User: The target is a sugar phosphate isomerase/epimerase from Verrucomicrobiota, possibly a single domain of it. Where does this 63-residue minibinder sit on it?

Target: MITRRQFLGTLPAAALLPSLSHSAVAAESFRLRYILSSAMYGEMPLADILPEASKTGAEAIDIWCRVHGNQREQITEMGDAAFEALLEKNNVRLGVSTRYPLGPFKLQEEMAWVKKMGGKIVLCGSSGPKEPEGAEAKAAVQKFLEDMKPHVAKAEELGVTIAIENHDKQALFHPDSLRYFAEFNRSKNLGVAFAPHHLHRWEDQIPTLLRELGSHQIPFIYFQEHSEAIRNKVAKEIEMQQMPGFGGGLDYRPIVKVLREIQYAGYVEIFMHPTPRGIPILPTVPEITAAINKSREYIERCLKQTV

Starting binder: MTPEEKKEWAQELADQFNKFLPYVTKDTGITDKEEILKMMLSQMNLEDIDPDVLSELEKLVLQ

Backbone model:
Amino acid sequence: MITRRQFLGTLPAAALLPSLSHSAVAAESFRLRYILSSAMYGEMPLADILPEASKTGAEAIDIWCRVHGNQREQITEMGDAAFEALLEKNNVRLGVSTRYPLGPFKLQEEMAWVKKMGGKIVLCGSSGPKEPEGAEAKAAVQKFLEDMKPHVAKAEELGVTIAIENHDKQALFHPDSLRYFAEFNRSKNLGVAFAPHHLHRWEDQIPTLLRELGSHQIPFIYFQEHSEAIRNKVAKEIEMQQMPGFGGGLDYRPIVKVLREIQYAGYVEIFMHPTPRGIPILPTVPEITAAINKSREYIERCLKQTV
Amino acid sequence: MTPEEKKEWAQELADQFNKFLPYVTKDTGITDKEEILKMMLSQMNLEDIDPDVLSELEKLVLQ
């Protein structure tokens, strides 16, 4: 959206003014590109999930496998042609295949499948020592990137992207590791699935980390919050605090402000983990969709407030 | 958790393990149940699971 102030000030015919007008229009027209997680719906049929993409403002689907859901297995059972027909029927694209059991060193066949289905990303966790810092983090990221070389080469050949979630108890977790990743990664086909909920001890660093990585190294962002519910059975209302705008306390205003500043072009996914994994986050499709939209409304309010 | 709640939780996790096992074996070639159980617990963020729950879960799935 073009602000009234810039519109009023931009009509002189100087070459600098068209440049400023273009930058201001891009910033004000900025929008988040939502993707819908199949795992939010547990093991519900894919045919019941795909119609919900448009209702949540999502342009694409993120397909999960067991243990978090089973839609990847449903696709194997129905076959690729039937899956393509469901995507077309619902006007939804494959965006991401989330495959933690394969990652990061067994992704090549899945990358080929994602390419075949018109998708963009395979997503998993990192490998290496647990939660390294400082010099250990530097060494761990260098080794991880070295070990990833043949897989990144395949991703480059196929034109798909590998997205590595920063995640507790893994090599890519501490802000040091994210900064070394940003410094050492040279491929457009390898990036971070950015997880603010794994950075809850460093929430004040999230905007800087997003800026240092830049849009080109972040194909995907989880919109989720840290909660004891990730690891423990708790009351449902506490469990739902993982979703932005449900009272978990992470202020998304500084986050979306940076996303506008860097002109973030990747996916954003509103997400939470139920306990146990693999169940739907709420009993019915409409309830799940409504919860996602409550978070989306909060996120969009935050984005408006940063203009 | 009570002892009864721990056994119920272990059974829920065992049910998930039994669903997970054939698909991960097919996808990855990994057949060692102890390795697969560690993988499942890691993916569920349960690496630090209550030892009593873990002991009961292991009895249910590793026999």

Advisor: Two binder helices and a loop cover a site made mostly of target loops, including Arg66 to His68 and Thr275 to Arg277. Structures and binding changes alike come from computer predictions, not from experiments.

User: Would p.Lys19Arg with p.Tyr23Arg leave the binder binding any differently? Its Lys19 forms a salt bridge with target Glu43, its Tyr23 touches target Glu73, and both lean on target Arg66.

Advisor: Yes, it is predicted to bind far more weakly. The mutant has no reliable placement, so its contacts are unknown. Two arginines near target Arg66 may crowd positive charge, but neither is tested alone.

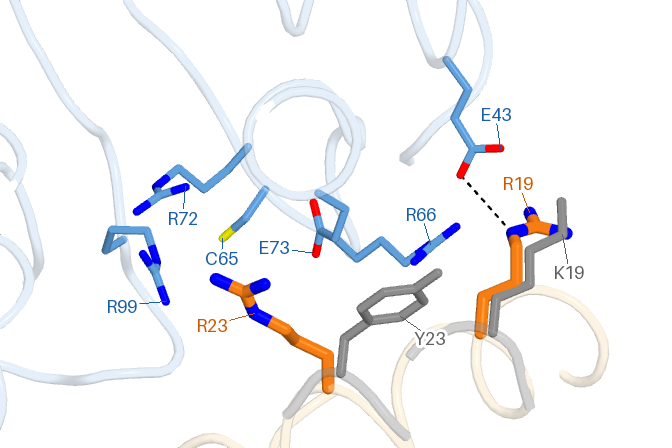
Binder p.Lys19Arg and p.Tyr23Arg near target Glu43, Arg66 and Glu73, with old side chains gray, new ones orange and target residues blue. Dashes in these pictures mark polar contacts in a single prediction; some don't hold up in repeat predictions, and the text doesn't count them.

User: Binder Asp27 makes a salt bridge with target Arg99. Sort p.Asp27Glu: stronger binder, weaker binder or no change?

Advisor: Stronger, as modelled, making this the best design so far. Glu27 keeps the bridge, and binder Tyr23 gains contacts with target Cys65, Arg99 and Pro101, though binder Glu47 loses its bridge to target Arg231. The extra reach may let the helix settle better.

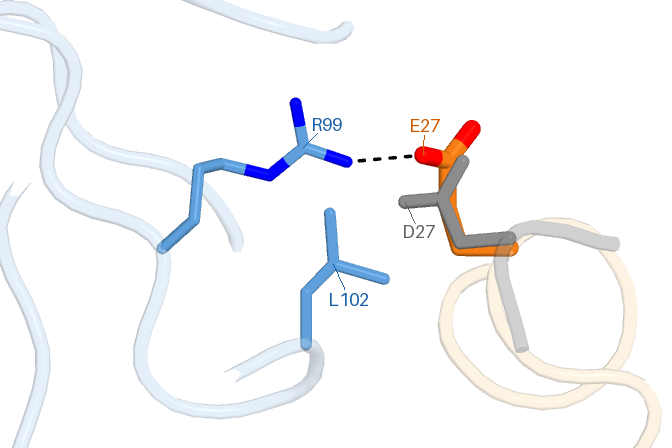
Binder p.Asp27Glu beside target Arg99 and Leu102.

User: How is binding affected by adding p.Trp9Tyr and p.Val24Tyr? Trp9 rests against target Lys233, Thr275 and Pro276, while Val24 grazes target Pro101.

Advisor: Positively, in the prediction, so both carry forward. Tyr9 still lies against target Lys233 and Thr275 and adds a hydrogen bond to the Arg231 backbone, while Tyr24 makes no lasting contact. The new bond may explain the gain, but the substitutions cannot be credited separately.

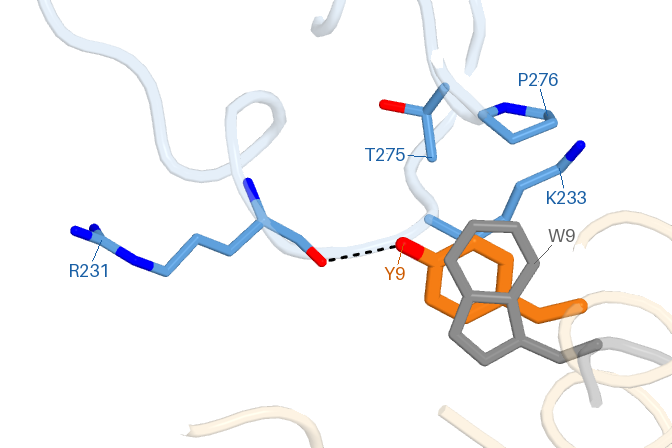
Binder p.Trp9Tyr among target Arg231, Lys233, Thr275 and Pro276.

User: Binder Met44 touches target Val67 and Arg277, with a backbone hydrogen bond to the latter. Would p.Met44Ile bind differently from the best design so far?

Advisor: Yes, predicted binding is much weaker. Ile44 keeps the Arg277 contacts, but both it and binder Gln43 lose target Val67. A shorter, branched side chain probably cannot span the two target loops as flexible methionine does.

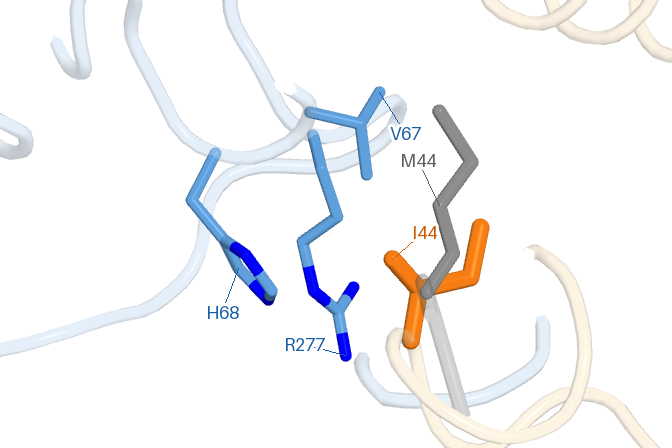
Binder p.Met44Ile with target Val67, His68 and Arg277.

User: Is p.Tyr23Ser stronger, weaker or unchanged? Tyr23 lies against target Arg66 and Glu73 and hydrogen-bonds to Glu73.

Advisor: Weaker, by the prediction. Ser23 only brushes target Glu73, which suggests that a hydroxyl is of little use here without the ring's reach and packing surface.

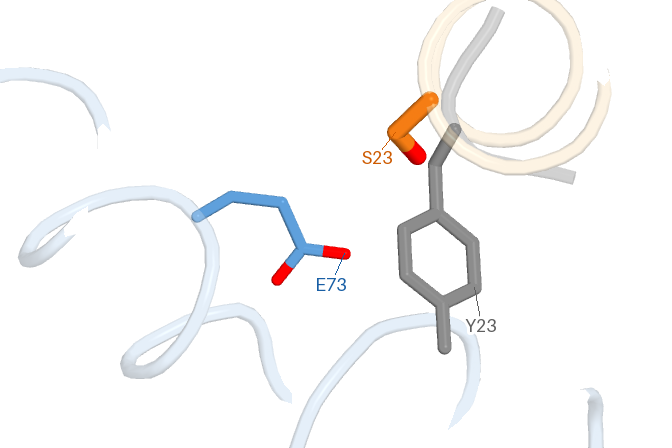
Binder p.Tyr23Ser near target Glu73, with the old binder overlaid on the new pose.

User: Binder Gln16 touches target Pro276 and hydrogen-bonds to the Arg277 backbone. What does p.Gln16Gly do to binding?

Advisor: It lowers predicted binding sharply. Gly16 holds no stable contact, and binder Tyr9 loses its bond to target Arg231. Glycine probably leaves a gap and may also loosen the helix.

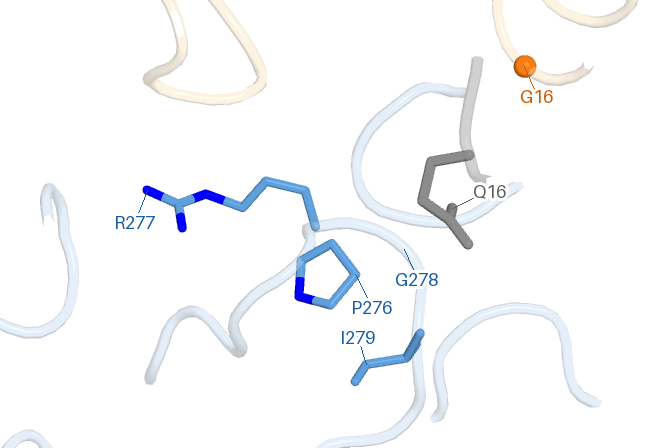
Binder p.Gln16Gly facing target Pro276 through Ile279.

User: Would p.Glu12Trp with p.Leu46Val make a difference? Glu12 pairs with target Lys233 and touches Pro276, and Leu46 rests on target Arg231.

Advisor: Yes, far weaker binding is expected, and no trustworthy pose emerges. Trading a salt bridge for a bulky ring could be responsible, as could shortening the leucine.

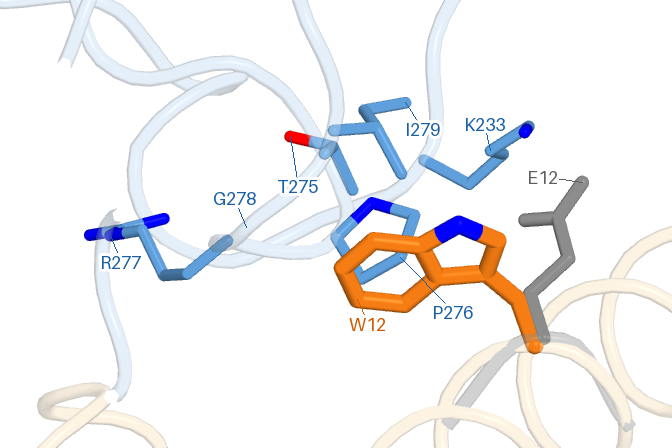
Binder p.Glu12Trp overlaid on the earlier design's pose, near target Lys233 and Pro276.

User: Which bin fits p.Glu12Asn with p.Glu47Lys: stronger, weaker or no change? The glutamates form salt bridges with target Lys233 and Lys169, respectively.

Advisor: Much weaker, as computed, again with no dependable placement. Both target lysines probably favor acidic partners, and this mutant neutralizes one partner while reversing the other's charge.

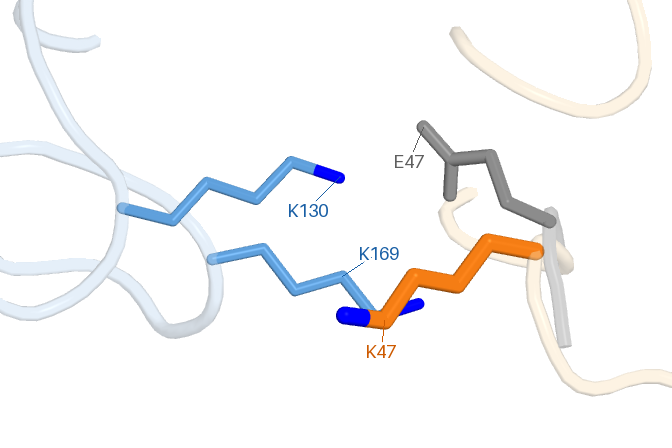
Binder p.Glu47Lys overlaid on the earlier design's pose, near target Lys130 and Lys169.

User: How does binding respond to p.Gln16Met, which replaces the glutamine touching target Pro276 and the Arg277 backbone?

Advisor: Very negatively, in the model. Met16 lies against target Pro276 and Gly278 but makes no hydrogen bond. Length alone seems insufficient beside this backbone, which may prefer a polar neighbor.

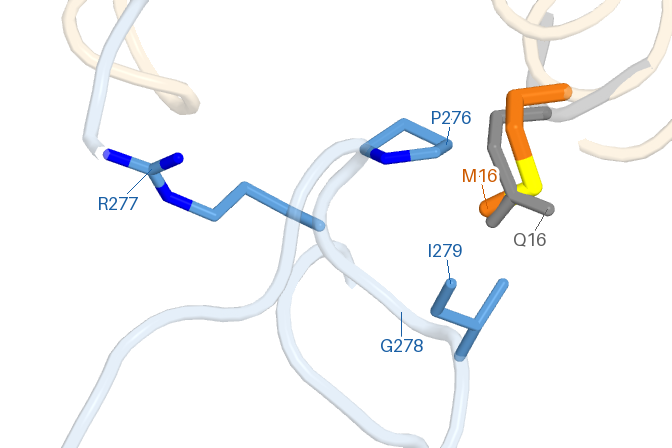
Binder p.Gln16Met beside target Pro276, Arg277 and Gly278.

User: Binder Phe20 sits against target Val67. Would p.Phe20Thr change binding?

Advisor: Yes, it is predicted to strengthen it, and this becomes the best design so far. Thr20 touches target Arg66, as do binder Lys19 and Tyr24, and Tyr24 also hydrogen-bonds to that residue's backbone. Removing the large ring may let this stretch fit more closely, outweighing the hydrogen bonds that binder Tyr9 and Gln16 lose.

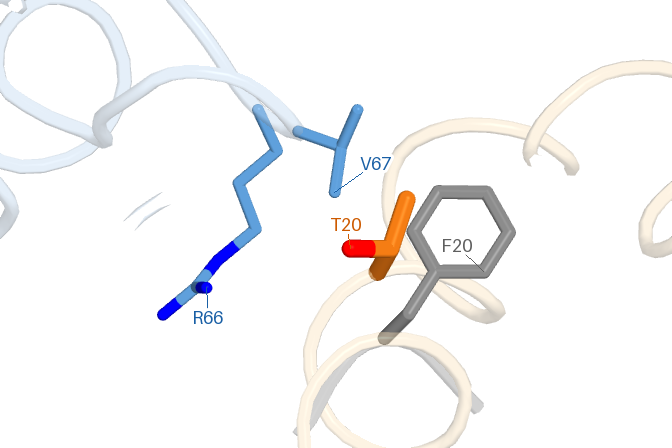
Binder p.Phe20Thr next to target Arg66 and Val67.

User: Stronger, weaker or no change for p.Asn45Asp with p.Pro51Glu? Asn45 touches target Ile230 and Arg231, with a backbone hydrogen bond to Arg231, while Pro51 has no regular partner.

Advisor: Essentially no predicted change, so neither is kept. Asp45 hydrogen-bonds to target His167 and pairs with Arg277, but sits near the like charge of target Asp168 and loses the backbone bond. Glu51 stays unengaged. The gains and costs may cancel.

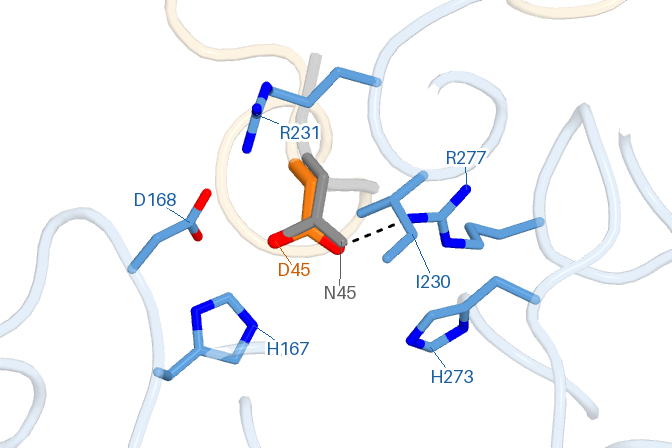
Binder p.Asn45Asp among target His167, Asp168, Arg231 and Arg277.

User: How is binding affected by p.Lys19Tyr with p.Asp48Gln? Lys19 bridges to target Glu43 and touches Arg66, and Asp48 bridges to target Lys169.

Advisor: Predicted binding falls steeply, and the mutant cannot be placed with confidence. Losing charge pairing at both positions is a plausible cause, though each substitution's share is unknown.

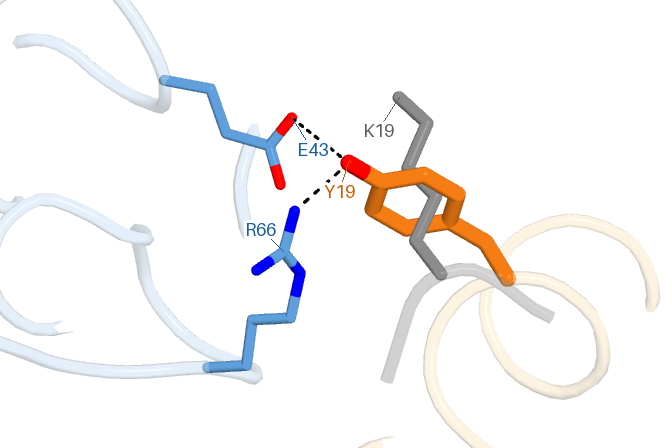
Binder p.Lys19Tyr near target Glu43 and Arg66.

User: Would p.Met1His with p.Gln43Glu bind any differently? Met1 skims target Lys233, while Gln43 touches target Tyr100 and has a backbone hydrogen bond with His68.

Advisor: Yes, more weakly, as modelled. His1 bonds to the target Lys233 backbone, and the binder's Glu43 keeps the old contacts and adds target Pro101. However, binder Tyr24, Glu27 and Met39 lose interactions with target Arg66, Leu102 and Pro101, respectively, so the cost may be indirect.

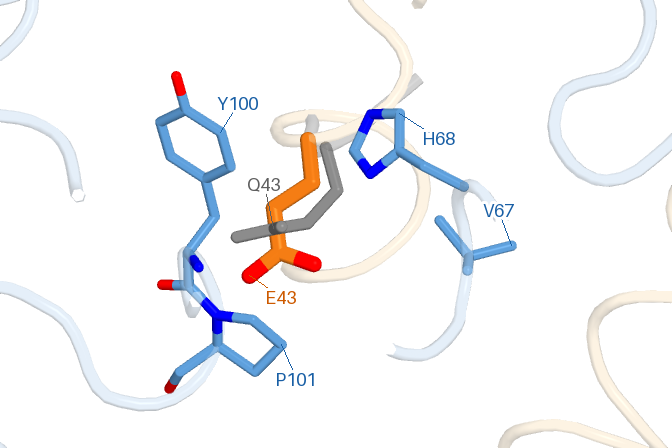
Binder p.Gln43Glu with target His68, Tyr100 and Pro101.

User: Binder Met39 rests on target Pro101. Does p.Met39Gly count as stronger, weaker or unchanged?

Advisor: Far weaker, by the prediction. Gly39 loses that contact, and binder Tyr24 loses its bonds to the backbone of target Arg66 and Val67. Methionine probably supplies nonpolar packing and helps hold the helices in position.

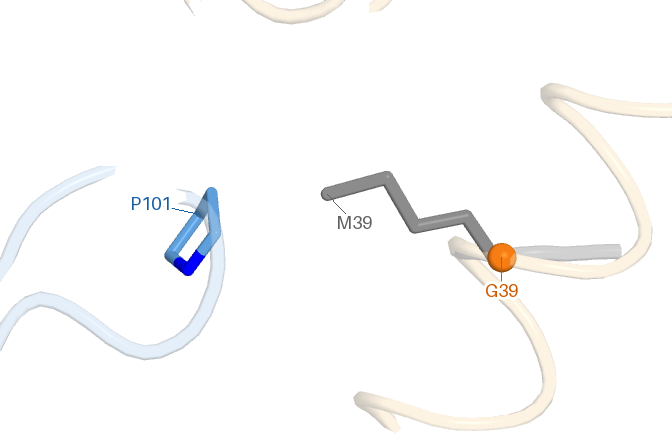
Binder p.Met39Gly opposite target Pro101.

User: What happens to binding with p.Thr20Tyr and p.Gln43Tyr? Thr20 touches target Arg66, and Gln43 meets target His68 and Tyr100.

Advisor: It is expected to drop greatly. Tyr20 hydrogen-bonds to target Glu43 and touches Arg66 and Val67, while Tyr43 keeps the His68 bond and trades target Tyr100 for Pro101. Other contacts come and go without clearly explaining the drop, although the added bulk may fit poorly.

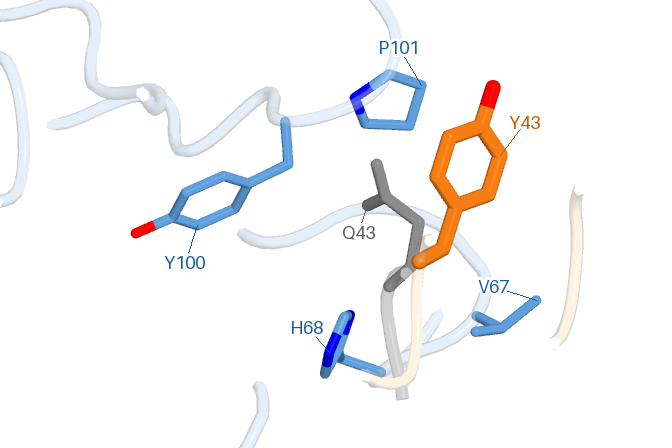
Binder p.Gln43Tyr with target Val67, His68, Tyr100 and Pro101.

User: Binder Gln16 now just touches target Pro276. Would p.Gln16Asn alter binding?

Advisor: Yes, computed binding weakens. Asn16 hydrogen-bonds to the target Arg277 backbone, but both it and binder Met44 lose target Pro276. Together with glycine and methionine, this suggests that the position needs both polarity and reach.

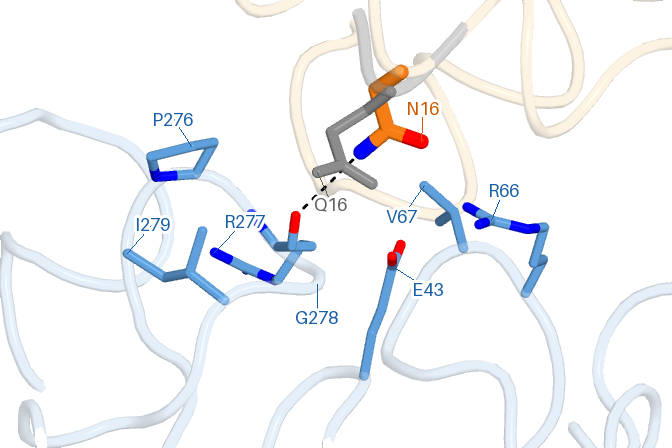
Binder p.Gln16Asn near target Pro276, Arg277 and Gly278.

User: Which design comes out best overall?

Advisor: The one carrying p.Trp9Tyr, p.Phe20Thr, p.Val24Tyr and p.Asp27Glu. It is predicted to bind far better than the start, with a confidently modelled interface.

Its sequence: MTPEEKKEYAQELADQFNKTLPYYTKETGITDKEEILKMMLSQMNLEDIDPDVLSELEKLVLQ

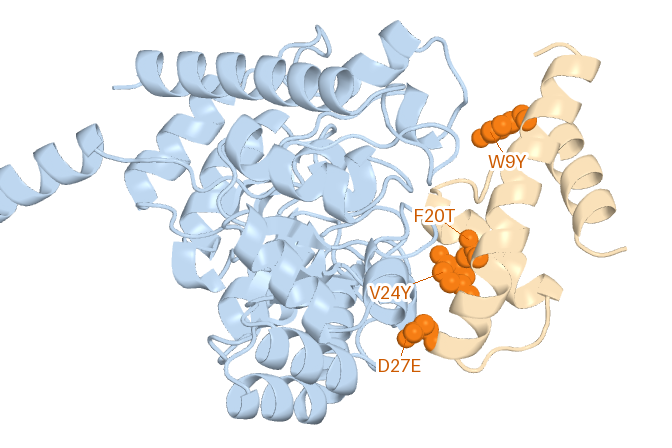
The whole final complex, with the target pale blue, the binder pale orange and side chains that differ from the start as orange spheres.

User: What does this target want from a binder?

Advisor: The predictions favor complementary charges: binder Glu12, Lys19 and Glu27 facing target Lys233, Glu43 and Arg99, and binder Glu47 and Asp48 near target Arg231 and Lys169. Of these, only position 27 is tested alone, and there glutamate beats aspartate.

For packing, they favor methionines at binder positions 39 and 44, the first on target Pro101 and the second spanning target Val67 to Arg277. They also favor a long polar glutamine at 16, a small threonine at 20 and a tyrosine at 23. Tyrosines at 9 and 24 are supported only as a pair, and Gln43 is best retained on the evidence of double mutants.

They argue against glycine at 16 or 39, shortening 16 or 23, branching at 44 and probably large rings at 20 or removal of the charged partners. An extra hydrogen bond does not by itself improve predicted binding, especially when packing is lost with it.